The starting design is a 119-residue nanobody modelled against a LuxR family transcriptional regulator from Alphaproteobacteria, possibly just one domain of that protein.

Target: MPAASAPFQLTPTQIKVMRGVRSGQLNKQIAFELGIAEATVKAHMTALMRKLNVRNRTQVAIAAQEIALSGF

Starting nanobody: DVQLVESGGGLVQAGGSLRLSCAASGFILGFTAMYWGRQAPGKGREWVSGINIRNGEIAYAKSVKGRFTISRDNAKNTLYLQMNNLKPEDTALYYCARSSIVSSEPDYWGQGTQVTVSS

Backbone model:
Amino acid sequence: MPAASAPFQLTPTQIKVMRGVRSGQLNKQIAFELGIAEATVKAHMTALMRKLNVRNRTQVAIAAQEIALSGF
Amino acid sequence: DVQLVESGGGLVQAGGSLRLSCAASGFILGFTAMYWGRQAPGKGREWVSGINIRNGEIAYAKSVKGRFTISRDNAKNTLYLQMNNLKPEDTALYYCARSSIVSSEPDYWGQGTQVTVSS
Repeated sequence: MPAASAPFQLTPTQIKVMRGVRSGQLNKQIAFELGIAEATVKAHMTALMRKLNVRNRTQVAIAAQEIALSGF
Repeated sequence: DVQLVESGGGLVQAGGSLRLSCAASGFILGFTAMYWGRQAPGKGREWVSGINIRNGEIAYAKSVKGRFTISRDNAKNTLYLQMNNLKPEDTALYYCARSSIVSSEPDYWGQGTQVTVSS
């Protein structure tokens, strides 16, 4: 139903970063796996924290686990 | 389960206003967005307006920006769409929906309420 441009959705890259955080990876490790700069991962973390309404990396990991348990 | 029930549709003259309501039962917290979509006869479904439940961000489709206002009443678990300056092209079945912010598809949606704008 929503168009692919729905403004609240995490991008595919942001989902991959979030899942890396849940798995305990460092930003450097996530950057290596995705083939992007560590600075780019940090920018995605900032966007993730805004969209999830969380304040830090630990809370990103907790949110990612809650999302995974809801079947996503 | 989440059930979504829309109301407030009807027949209105061009330039008029309507306020739609979406009452949610069984609504649970999550990393989700609530939104209004619409479907006109013979056309695809169109995203109209939404709100990110976790951070309160609001967005509008270009075709309705400035004319429609989304809001919610958390105490009543109800989503609203105030539609002003209605045009015949706004004629559609309007439905509310919920989706996870990691999914492009809604996991819950209502049956909709018909809005018909006469010229």

Numbering runs sequentially along each chain and follows no antibody scheme. In CDR1, Phe31 rests on a patch formed by the target's helices. CDR2 covers target Pro7 and Phe8 and makes polar contacts around target Arg50. In CDR3, Ile101 and Val102 lie against hydrophobic target residues, while the framework meets the target's N-terminus. Every structure and binding effect described here is a computational prediction rather than a measurement. Each step mutates the best design so far, called the reference.

We begin with S99L in CDR3, where the serine has no steady target contact. The binder carrying it is predicted to underperform the reference in binding. Leu99 reaches target Gln9, but binder Ser103 loses target Phe72, so the added bulk may shift the loop.

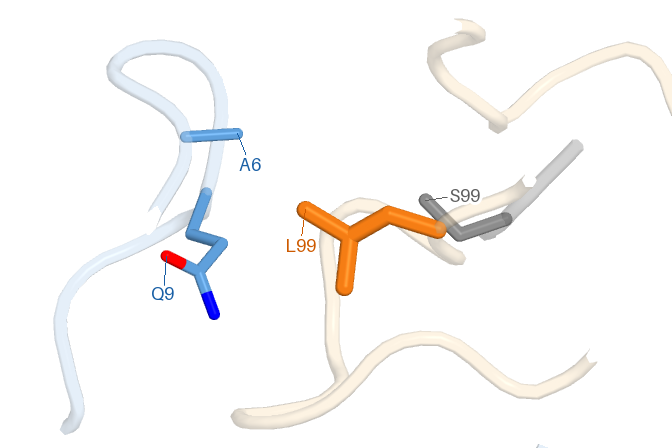
S99L beside target Ala6 and Gln9, with the old side chain gray, the new one orange and target residues blue. Throughout, dashed lines are the polar contacts of just the one model drawn; the text goes by what most predictions agree on, which may be fewer bonds.

N52R/N55W changes two CDR2 asparagines. Asn52 lies against target Phe8 and Asn55 against target Asn53, and they hydrogen-bond to the target backbone at Lys51 and Arg50, respectively. Modelled engagement with the target fades sharply. No reliable pose emerges. Larger side chains may not fit so near the target backbone, though this step cannot separate the two mutations.

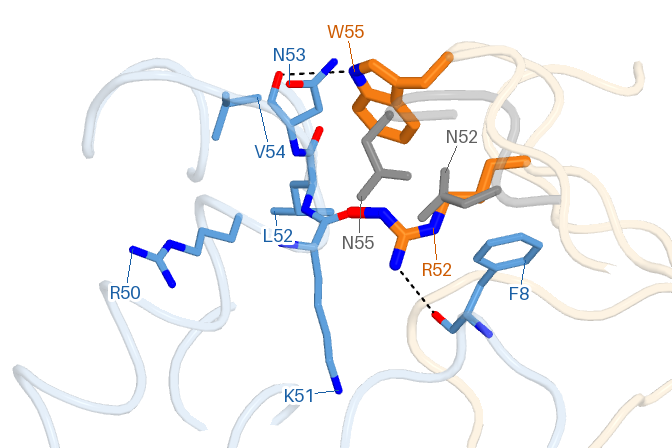
N52R/N55W with target Phe8 and the stretch from Arg50 to Val54.

F31W enlarges the CDR1 ring that sits on target Leu52, Ala63, Glu66 and Ile67. Predicted affinity is lower than the reference's. Trp31 loses Glu66 while keeping the others, suggesting that the double ring fits this helical surface less well.

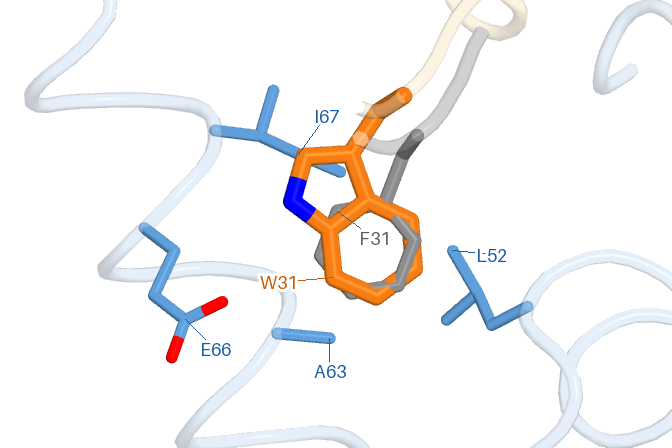
F31W among target Leu52, Ala63, Glu66 and Ile67.

F31Y adds a hydroxyl to the same phenylalanine on that patch. In this variant, the computed interaction is roughly preserved. Tyr31 keeps the same partners, so the six-membered ring seems to be what matters. With no clear gain, the reference keeps Phe31.

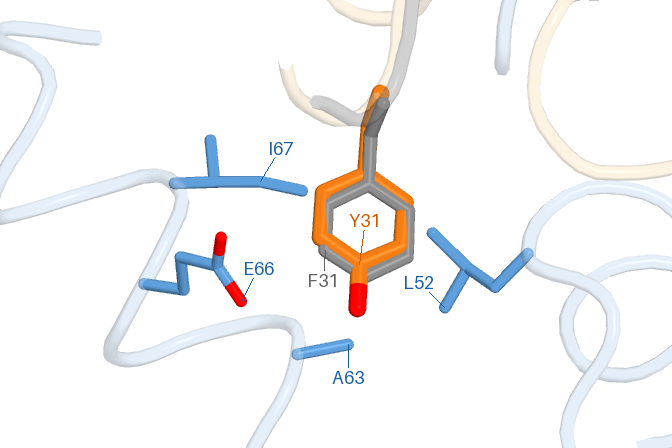
F31Y among target Leu52, Ala63, Glu66 and Ile67.

G50I puts a side chain at a CDR2 position where glycine only grazes target Phe8. This binder is expected to bind less well than the reference. Ile50 does pack against Phe8, so the contacts alone do not explain the result.

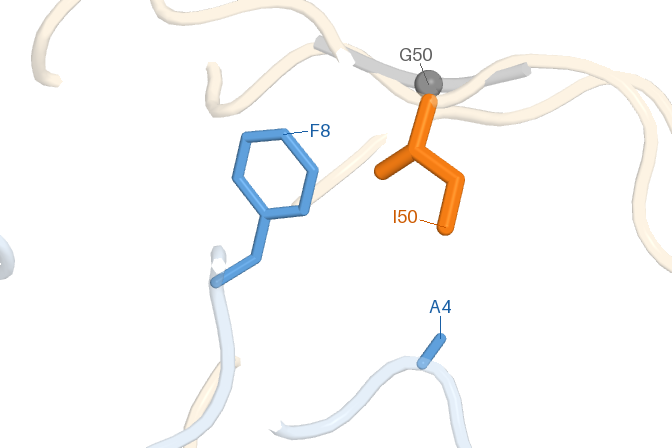
G50I near target Ala4 and Phe8.

E57D shortens the CDR2 acid that forms a salt bridge with target Arg50. The variant's predicted engagement intensifies, and it becomes the reference. Asp57 makes the same bridge. With one fewer rotatable bond, it may give up less freedom in holding the arginine.

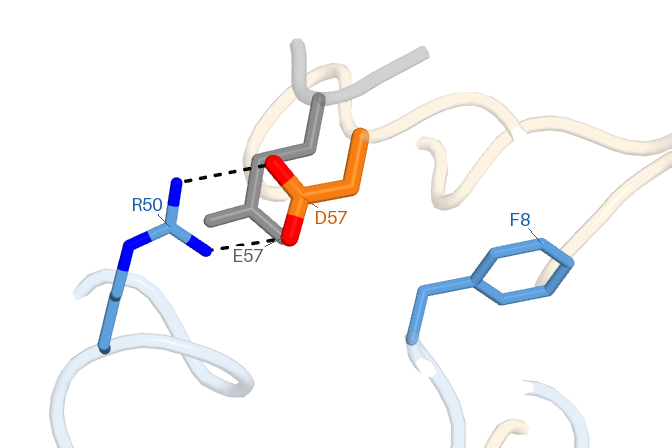
E57D with target Phe8 and Arg50.

With Asp57 carried forward, A59F replaces a small CDR2 side chain touching target Pro7 and Phe8. Computed affinity falls below the reference's. Phe59 keeps both partners, and binder Tyr35 and Asp57 gain contact with Phe8. However, binder Trp47 loses its packing there, Asn52 loses a hydrogen bond to that residue's backbone, and Val102 leaves target Ile15. The ring probably forces its neighbours to rearrange.

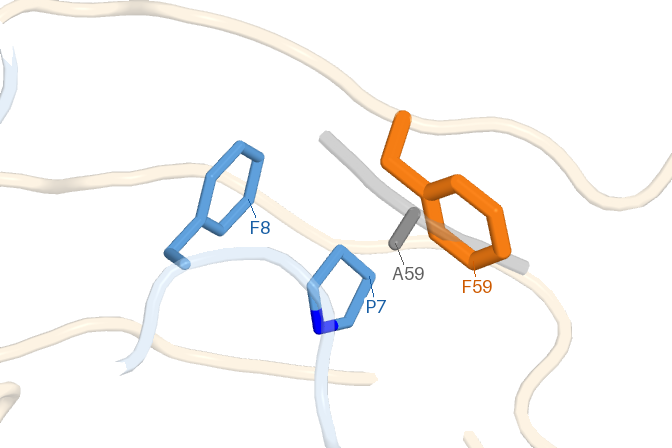
A59F beside target Pro7 and Phe8.

I101Q places an amide in CDR3, where isoleucine packs against target Leu10 and shares a backbone-to-backbone hydrogen bond with it. The interaction is predicted to weaken greatly. The binder cannot be placed with confidence; a plausible reason is that a polar group is costly to bury here.

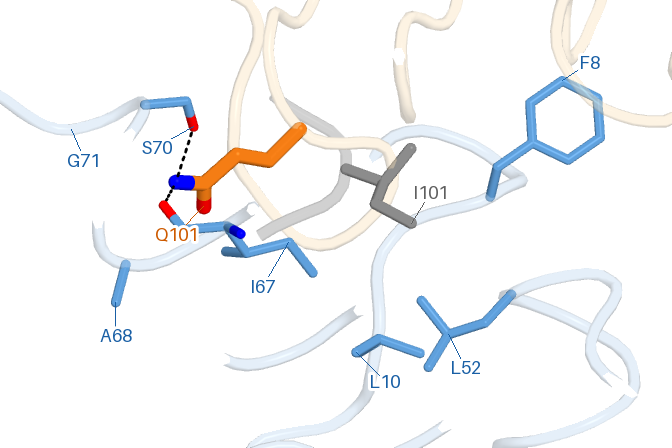
I101Q amid target residues including Phe8, Leu10, Leu52 and Ile67.

R54Y/I58V alters CDR2 at Arg54, whose backbone hydrogen-bonds to target Asn53, and at Ile58, which has no stable target partner. This binder is predicted to fall far short of the reference in binding. There is no trustworthy pose to inspect, and either mutation might disturb the loop's shape.

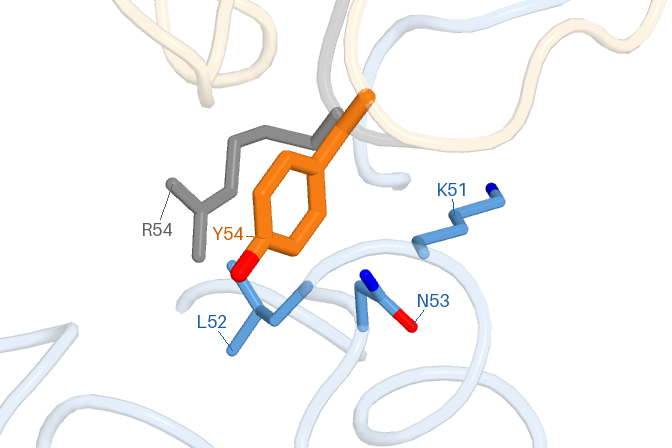
R54Y near target Lys51, Leu52 and Asn53.

S100F/I101L changes adjacent CDR3 residues. Ser100 touches target Phe72 and bonds through its backbone to target Gln9, while Ile101 holds target Leu10. Modelled engagement grows stronger, and both mutations join the reference. Phe100 keeps the serine's contacts. Leu101 retains the backbone bond to Leu10, adds one to Gln9, and now packs against target Phe8. Binder Tyr35 also gains contacts, while Trp47 and Asn52 lose some with Phe8. Repacking around that ring may help, but this step alone credits neither mutation.

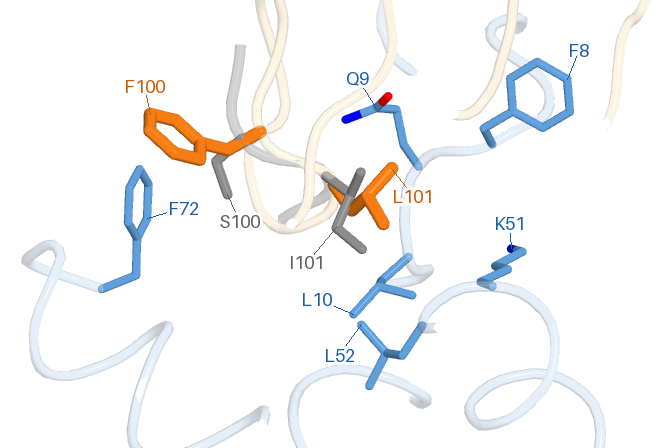
S100F/I101L with target residues including Phe8, Gln9, Leu10 and Phe72.

N52E introduces a charge where binder Asn52 touches target Phe8 and bonds to the backbone of target Lys51. Predicted affinity is far lower than the reference's. Glu52 still meets Phe8, but the hydrogen bond disappears, as do binder Arg54's bond to target Leu52 and binder Tyr35's contacts with Phe8 and Gln9. A likely cause is that a carboxylate, unlike an amide, cannot donate a hydrogen bond to a backbone carbonyl.

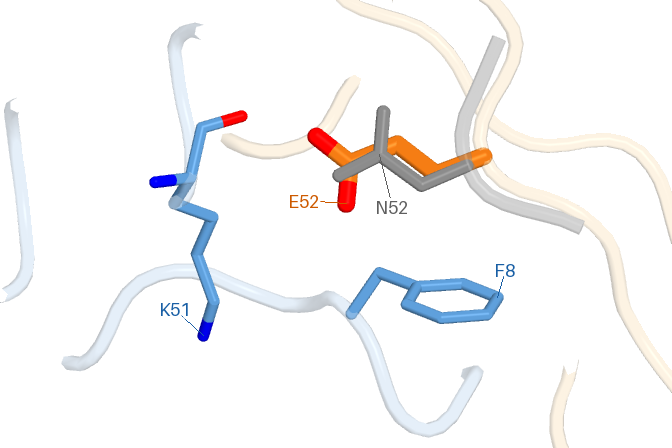
N52E beside target Phe8 and Lys51.

A33Y/D57L replaces two residues that touch target Phe8, Ala33 in CDR1 and Asp57 in CDR2, the latter also pairing with target Arg50. In this variant, the computed interaction is weakened. Both new side chains meet Phe8 and Tyr33 reaches target Gln9, but the salt bridge is gone and binder Tyr35 loses contacts. Lost charge, crowding or both could be responsible.

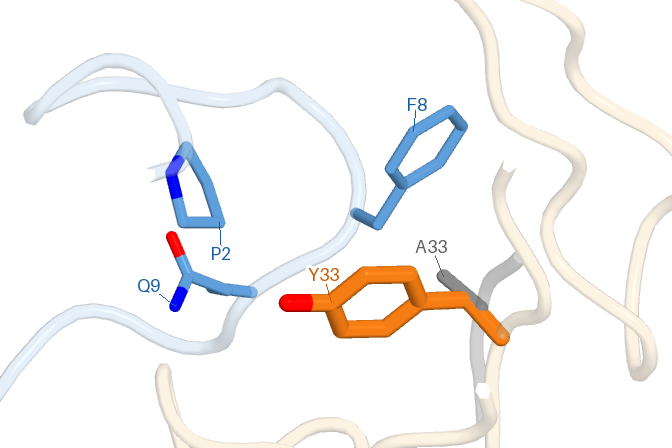
A33Y with target Pro2, Phe8 and Gln9.

L101T puts a smaller, polar residue in place of the leucine that lies against target Phe8 and makes backbone bonds to target Gln9 and Leu10. This binder is expected to bind far less well than the reference. As with glutamine, no dependable pose results, which suggests that the position needs hydrophobic bulk.

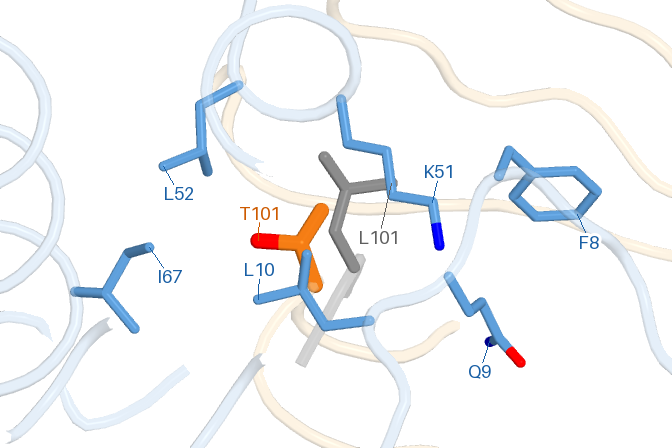
L101T among target residues including Phe8, Gln9 and Leu10.

F100S restores serine where the binder's phenylalanine touches target Phe72 and bonds through its backbone to target Gln9. Predicted engagement intensifies, making this the reference. Ser100 still meets Phe72. Binder Arg54 gains packing with target Leu52 and binder Trp109 with target Pro2, although Tyr35 loses target Ala6 and Gln9. Because the design now differs from the E57D variant only by I101L, the earlier gain can be assigned to the leucine.

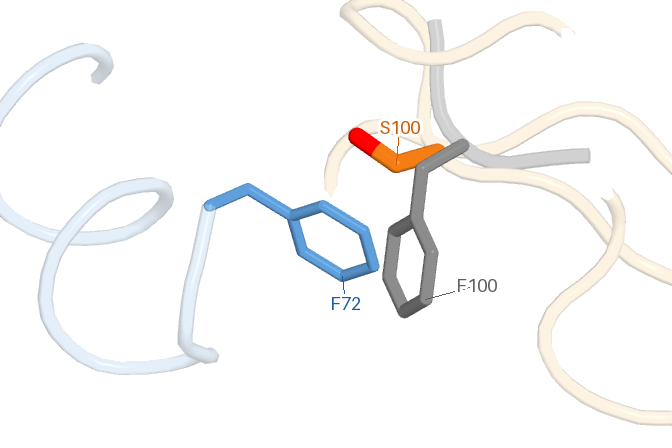
F100S beside target Phe72.

P106M swaps a CDR3 proline resting on target Pro2 for a flexible side chain. Computed affinity is lower than the reference's. Met106 touches target Met1 instead, while framework Arg45 loses its bond to that residue's backbone and Trp109 loses Pro2. Binder Tyr35 regains its bond to target Gln9, but proline's rigidity may matter more for seating the target's N-terminus.

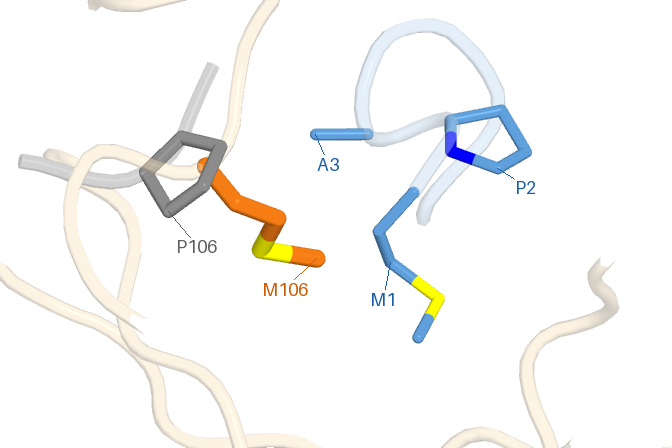
P106M with target Met1, Pro2 and Ala3.

N52W brings a large aromatic group to the CDR2 asparagine that contacts target Phe8 and the Lys51 backbone. The modelled interaction is greatly weakened. No convincing pose is found. Like arginine and glutamate, tryptophan probably cannot reproduce the fit of a short hydrogen-bond donor.

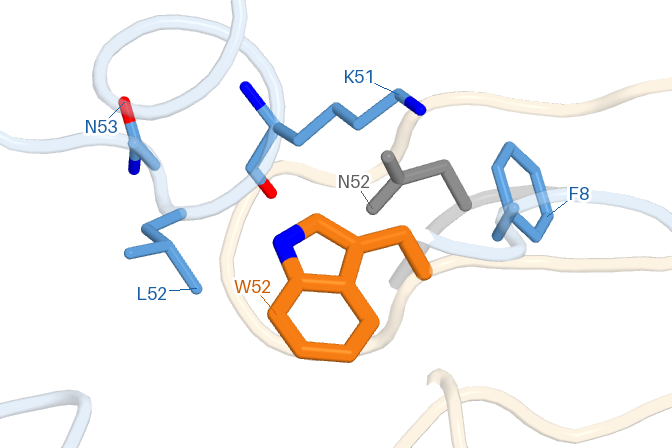
N52W near target Phe8, Lys51, Leu52 and Asn53.

The best design overall carries E57D/I101L. Its interface is confidently modelled, and it is predicted to bind far better than the starting nanobody.

Final nanobody: DVQLVESGGGLVQAGGSLRLSCAASGFILGFTAMYWGRQAPGKGREWVSGINIRNGDIAYAKSVKGRFTISRDNAKNTLYLQMNNLKPEDTALYYCARSSLVSSEPDYWGQGTQVTVSS

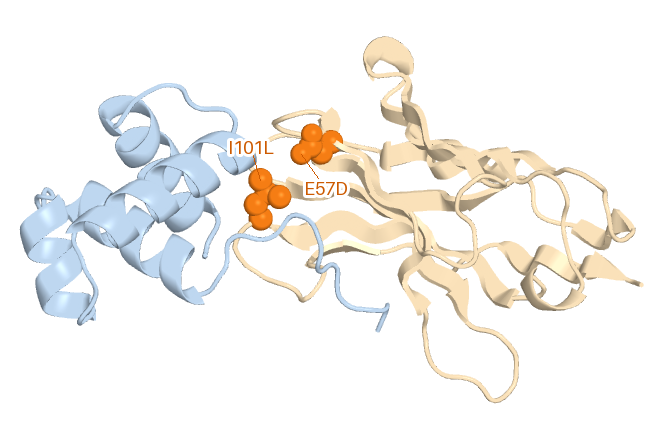
The whole final complex, with the target pale blue, the binder pale orange and the E57D/I101L side chains as orange spheres.

Against this target, the predictions favor a binder that surrounds target Phe8 without crowding it. That means an aliphatic side chain at binder position 101, with leucine the best of those tried, and small residues at 50, 59 and possibly 33. CDR2 does best with Asn52 bonding to the target backbone and a short acid at 57 facing target Arg50. Asn55 and Arg54 are sensible to keep, though each was changed only in a pair. Binder position 31 suits phenylalanine or tyrosine on the helical patch, and CDR3 favors serine at 99 and 100 and proline at 106. The predictions argue most strongly against polar residues at 101 and against replacing Asn52, and they also disfavor extra bulk that gains a contact while displacing existing ones.